# Exploring a minibinder for an intermediate-associated protein 30 domain

The target is the NADH:ubiquinone oxidoreductase intermediate-associated protein 30 domain-containing protein from Pseudomonadota.

Target sequence: MWTKALILTATQTLLLGGVMATAEPFETFETAPETRWSYVADTVMGGVSTGNVQFIREGQTTFARLEGTVSTENNGGFIQFRRALPDAADADAQGLRLRVRGNGQTYFVHLRTTGTRLPWQYYQARFETSGEWREIRIPFAAFERSGRLLRKTVRSEALTSVGIVAYGRDHSAQVDVSEIAFY

Starting binder sequence: NLSLEQLKDILKELIKEMREFAKKYPNPEAQKIAEDAYKKEEEYLKWNPEELRKLIKKLIDEINKQYPQ

Predicted starting complex, target first:
Amino acid sequence: MWTKALILTATQTLLLGGVMATAEPFETFETAPETRWSYVADTVMGGVSTGNVQFIREGQTTFARLEGTVSTENNGGFIQFRRALPDAADADAQGLRLRVRGNGQTYFVHLRTTGTRLPWQYYQARFETSGEWREIRIPFAAFERSGRLLRKTVRSEALTSVGIVAYGRDHSAQVDVSEIAFY
Amino acid sequence: NLSLEQLKDILKELIKEMREFAKKYPNPEAQKIAEDAYKKEEEYLKWNPEELRKLIKKLIDEINKQYPQ
Repeated sequence: MWTKALILTATQTLLLGGVMATAEPFETFETAPETRWSYVADTVMGGVSTGNVQFIREGQTTFARLEGTVSTENNGGFIQFRRALPDAADADAQGLRLRVRGNGQTYFVHLRTTGTRLPWQYYQARFETSGEWREIRIPFAAFERSGRLLRKTVRSEALTSVGIVAYGRDHSAQVDVSEIAFY
Repeated sequence: NLSLEQLKDILKELIKEMREFAKKYPNPEAQKIAEDAYKKEEEYLKWNPEELRKLIKKLIDEINKQYPQ
């Protein structure tokens, strides 16, 4: 009965938002995030971008910081960090919720699925940053496929990885991520 | 249940994407794979569905060897 707390605490807390179920992040960077996340730069393809990802604790908040210098020289133009999603989202998940801050630059979320079988295949959506932590919500419908061989839209139950990417132009990257969840 | 025409469309798009990616991120082996496939494209488009499925898988496997992640 109370395991359906959304329904049964229901009368009062449902209307106040049983946000806990939809707000439970799958990533908080609290426990051994370096075992899940990999940093990748365009140097794997001959680019010259530099950077790193660091996992930081400030008080009660744990987060990842992607920072560096993105250069498009030598056909490069990215730095990123990414992880596998061994448990994909439920089929009725609507999108990704992130808590982010950064240096005012535009950054990207990359999604891969069971259908992304080539190294250049992904789904991409962009987000803006400011110096303050904020929640953003990116519906799966807002992600764009990298090419025509992919299904036009992301299937939440087919997700296999997520990445945070600084991409596409010369710039100084600094973006922090403290939570990632499905909603 | 891909039709012959769907398999041909997939092959053409795959070869196009392989060539575009190998130009953007130069890799001599990937460039060779992509260009060799392009040179034979018209011949491949005469193949039957089973041959096309095997070819598409082979090209995907070969190109993935050049870009390990």

The structures and binding outcomes described here were all predicted by computation, and none was measured.

## 1. E42D

The first candidate shortened Glu42, a residue in the binder's second helix with no persistent hold on the target. The replacement was predicted to be neutral. Asp42 also stayed clear of the interface, and the starting design remained the incumbent.

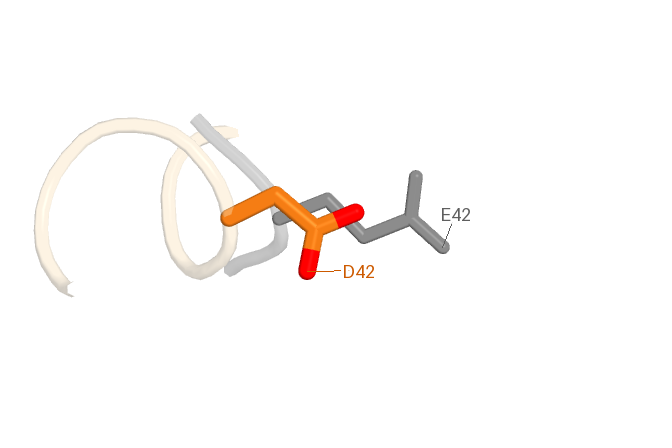
E42D, with no target residue near enough to draw; close-ups show the old side chain in gray, the new in orange and target residues in blue. Each close-up shows one of several predicted models, with close polar atoms joined by dashes; some don't hold up in repeat predictions, and the text doesn't count them.

## 2. E13G and Y25F

In the binder's first helix, Glu13 lay against target Arg148 and Leu149, forming a salt bridge with the arginine. Tyr25, in the following loop, touched target Met45 and Asn75. Predicted affinity fell sharply. Phe25 kept both partners, but Gly13 only grazed Leu149, which also lost binder Ile10 and Leu14. Glycine, which removes the side chain and tends to destabilize helices, is the likelier cause, though it was not tested alone.

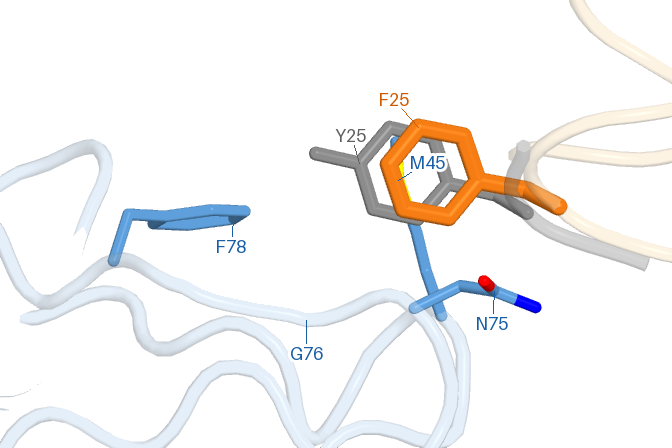
Y25F beside target Met45, Asn75, Gly76 and Phe78.

## 3. E17S and K24V

Binder Glu17, in the first helix, hydrogen-bonded to target Trp120 and rested against both it and Leu149. Lys24, at that helix's end, just brushed target Asn75. This pair was predicted to be strongly deleterious. Ser17 still touched Trp120 but lost the hydrogen bond and Leu149, probably because it is too short. New contacts, including hydrogen bonds to Asn75 from the binder's Val24 backbone and Tyr25, evidently did not compensate.

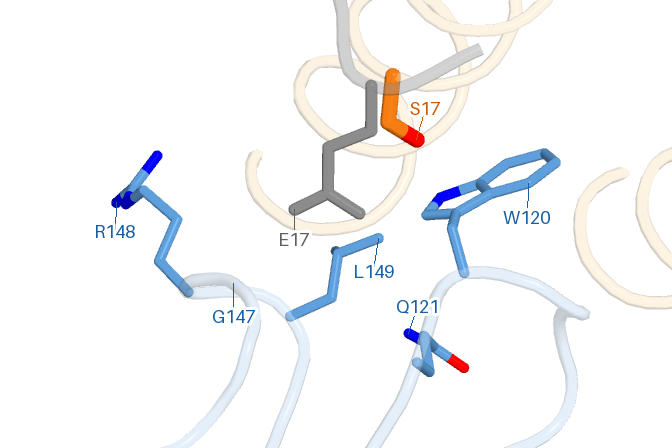
E17S among target Trp120, Gln121, Gly147, Arg148 and Leu149.

## 4. K24D

Here binder Lys24, with its glancing contact to target Asn75, was replaced alone. Predicted affinity was lower. Asp24 gained a hydrogen bond to Asn75 through its backbone, so the contacts do not explain the loss. Aspartate's poor helix propensity may have contributed.

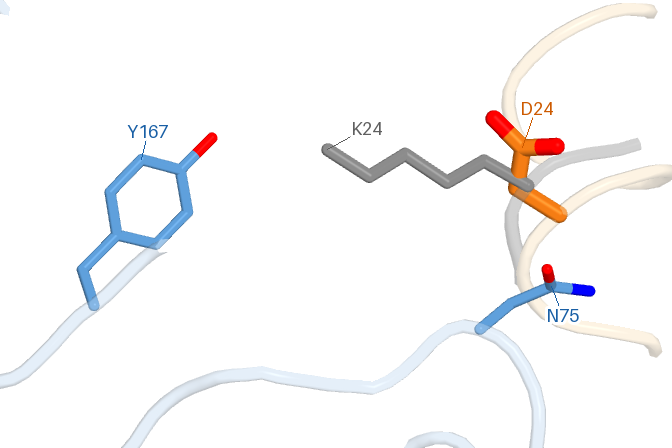
K24D near target Asn75 and Tyr167.

## 5. Q69F

The binder's last residue, Gln69, only skimmed target Arg82 and Pro119. With phenylalanine there, predicted affinity was essentially unchanged, and the incumbent stayed. The ring settled against target Val44, Met45 and Pro119, while binder Lys24 and Tyr25 gained contacts with target Asn75. Pinning down a mobile chain end may cost about as much as such contacts return.

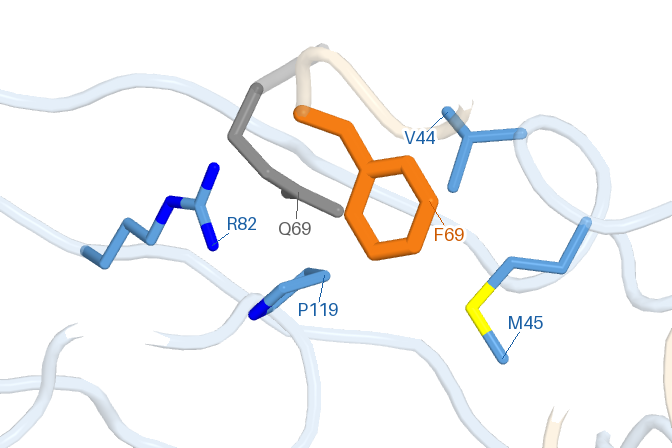
Q69F with target Val44, Met45, Arg82 and Pro119.

## 6. L2K and K57E

Neither Leu2, near the binder's N-terminus, nor Lys57, in its third helix, consistently touched the target. Predicted affinity rose, and this candidate became the incumbent. Lys2 remained unengaged, but Glu57 formed a salt bridge with target Arg117, and binder Tyr25 gained a hydrogen bond to the backbone of target Asn75. Turning like charges into an opposite pair plausibly helped, although the two replacements were never separated.

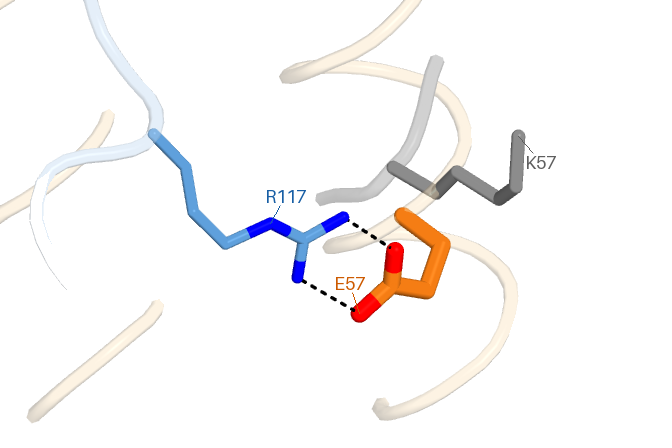
K57E and target Arg117.

## 7. I10L and N64F

Binder Ile10, in the first helix, leaned on target Leu149, while Asn64, in the third, hydrogen-bonded to the backbone of target Arg117. The predicted effect was strongly negative. Leu10 scarcely reached Leu149, and Phe64 traded the hydrogen bond for contact with target Pro119. Either could be responsible, since leucine branches differently from isoleucine and a phenyl ring cannot satisfy a polar backbone group.

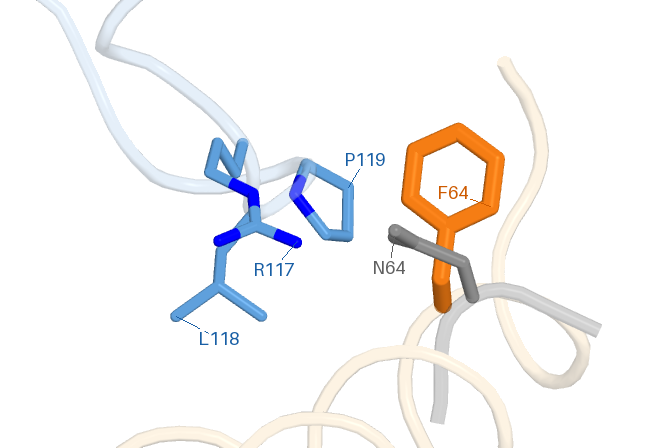
N64F alongside target Arg117, Leu118 and Pro119.

## 8. Y25V

The incumbent's Tyr25 touched target Met45 and Asn75 and hydrogen-bonded to the latter's backbone. Valine was predicted to be beneficial and was carried forward. Val25 kept only the contact with Met45, so fewer interactions accompanied a better prediction. A compact hydrophobic group may fit this loop more comfortably, and the hydrogen bond was apparently dispensable.

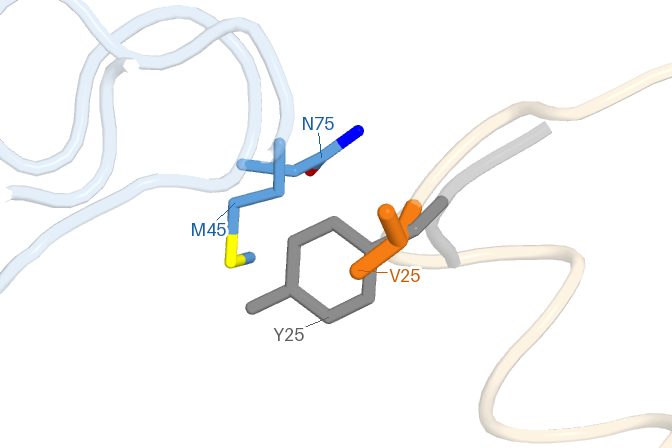
Y25V next to target Met45 and Asn75.

## 9. W47E

Trp47 occupied a binder loop and had no lasting contact with the target. Glutamate left predicted affinity about level, and the incumbent was retained. Glu47 found no partner either, which probably explains why so drastic a chemical change mattered so little.

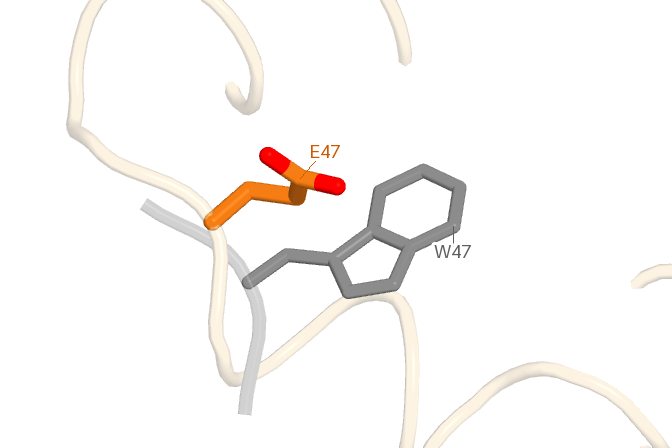
W47E, with no target residue close enough to appear.

## 10. E17I

This candidate replaced only binder Glu17, the hydrogen-bond partner of target Trp120 and a neighbor of Leu149. Predicted affinity was much lower. Ile17 touched Trp120 but lost the hydrogen bond and Leu149, and binder Met18 also left the tryptophan. A new salt bridge between binder Asp9 and target Arg148 did not make up the difference. The site seems to need glutamate's reach and polar tip.

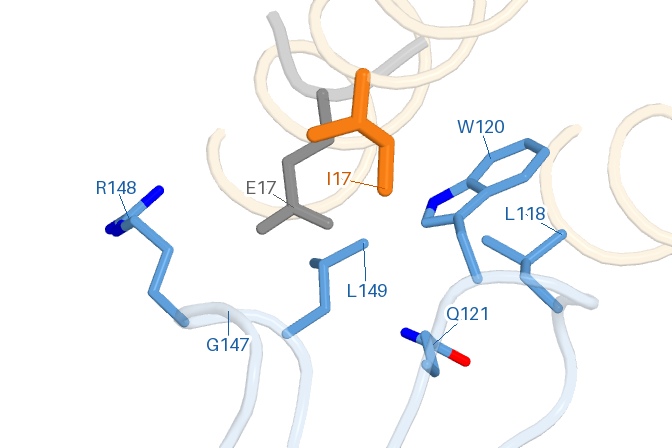
E17I amid target Leu118, Trp120, Gln121, Gly147, Arg148 and Leu149.

## 11. E13F

In the incumbent's model, Glu13 rested against target Arg148 and Leu149. Phenylalanine was predicted to be highly deleterious. Phe13 touched the same residues, so the contacts alone do not account for this. As with glycine earlier, the position lost a negative charge beside the arginine, suggesting that charge matters more than bulk.

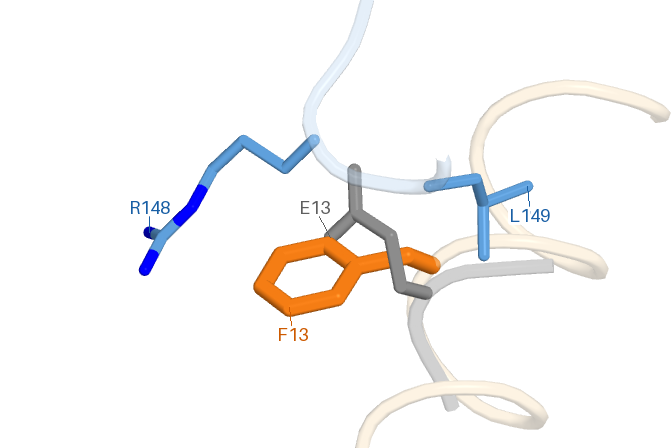
E13F facing target Arg148 and Leu149.

## 12. A30G

Ala30, early in the binder's second helix, did not engage the target. Predicted affinity was higher with glycine, making this the new incumbent. Gly30 made no regular contact either, leaving the gain unexplained, though a subtle adjustment of the binder's fold is possible.

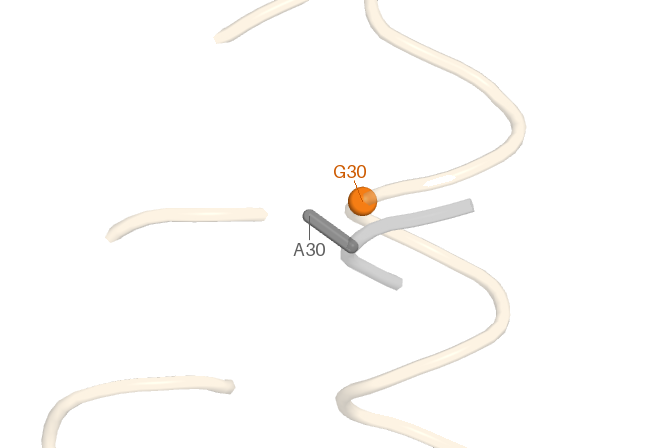
A30G, with no target residue within drawing range.

## 13. L14K and K24R

Binder Leu14, in the first helix, sat against target Leu149, and Lys24 now lay against target Asn75. Predicted affinity dropped steeply. Lys14 still reached Leu149, but binder Glu17 no longer did, while Arg24 added target Met45 to its contacts. Placing a charge in a hydrophobic contact, near positive target Arg148, is the more likely problem, though this pairing cannot establish it.

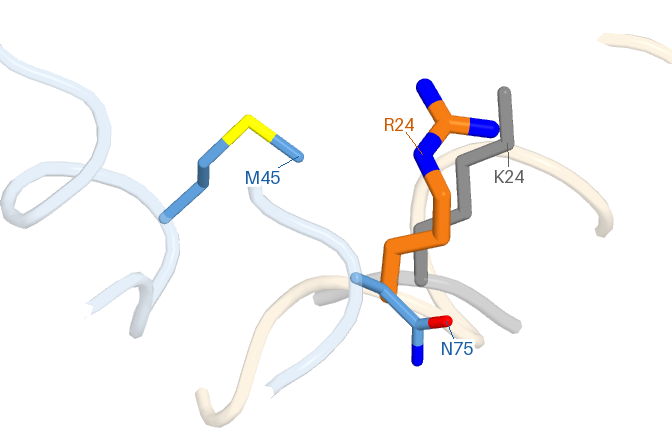
K24R close to target Met45 and Asn75.

## 14. E17V and P26Y

Binder Glu17 again bridged target Trp120 and Leu149, and Pro26, in the loop after the first helix, touched target Gly46. The candidate had a large negative predicted effect. Val17 kept only a nonpolar contact with Trp120, and Tyr26 lost touch with the target. Valine's losses echoed those of serine and isoleucine, but removing the rigid proline may also have hurt.

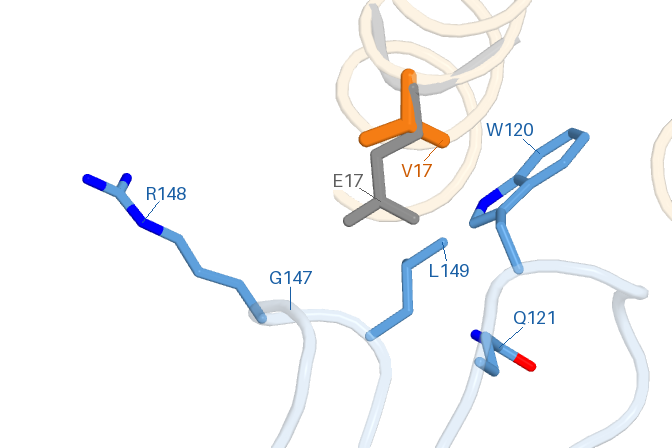
E17V near target Trp120, Gln121, Gly147, Arg148 and Leu149.

## 15. E17Q and V25Y

This candidate gave binder Glu17, hydrogen-bonded to target Trp120, an amide, and returned Val25, beside target Met45, to tyrosine. Predicted affinity fell far below the incumbent's. Gln17 preserved glutamate's contacts, including the hydrogen bond, and Tyr25 regained target Asn75. Undoing Y25V probably explains part of the fall. Its size hints that Glu17's charge matters too, perhaps because target Arg148 is nearby.

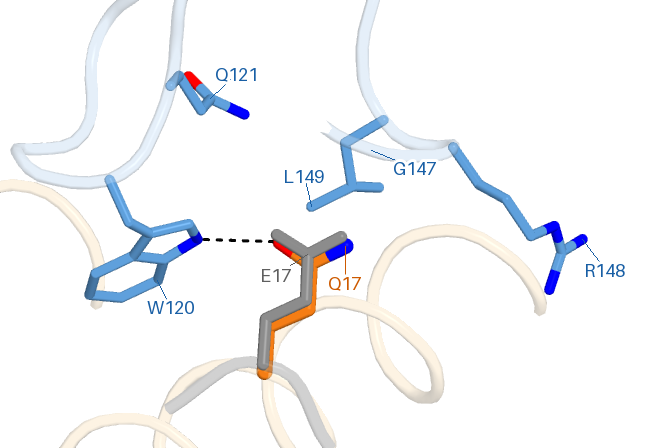
E17Q surrounded by target Trp120, Gln121, Gly147, Arg148 and Leu149.

## What this target wants from a binder

The best design was candidate 12, carrying L2K, Y25V, A30G and K57E. Its predicted affinity was far higher than the starting design's, and its interface was modelled with confidence.

Final binder sequence: NKSLEQLKDILKELIKEMREFAKKVPNPEGQKIAEDAYKKEEEYLKWNPEELRKLIEKLIDEINKQYPQ

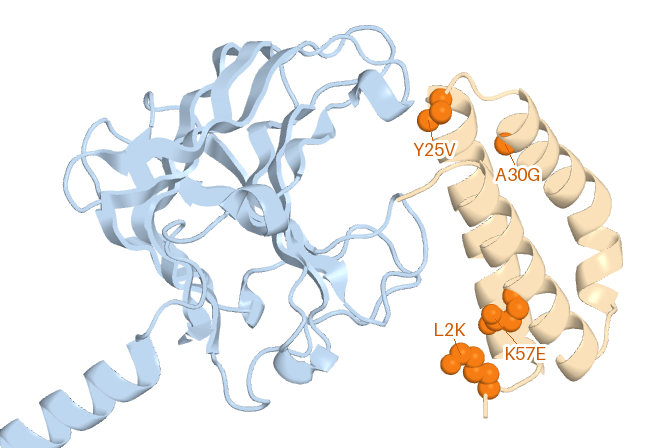
The final complex, with the target pale blue, the binder pale orange and side chains differing from the start as orange spheres.

The predictions favor a first helix that presents hydrophobic Ile10 and Leu14 to target Leu149, and Met18 and Phe21 to target Trp120. Among these, the binder does best with glutamates: Glu13 paired with target Arg148, and Glu17 hydrogen-bonded to Trp120. Every candidate that replaced either had much lower predicted affinity.

On the binder's third helix, the models favor acidic Glu57 opposite target Arg117 and polar Asn64 at that residue's backbone, although neither was tested alone. Binder Ile60, Ile63 and Tyr67 cover the target's stretch from Arg117 to Trp120. Elsewhere on the binder, compact Val25 is preferred beside target Met45, and Gly30 is favored for unclear reasons, while positions 42 and 47 tolerated the replacements tried.

The predictions argue against removing the charge at binder positions 13 and 17, placing aspartate at 24 and, less certainly, putting lysine at 14 or an aromatic ring at 64. Added contacts alone were a poor guide to higher predicted affinity.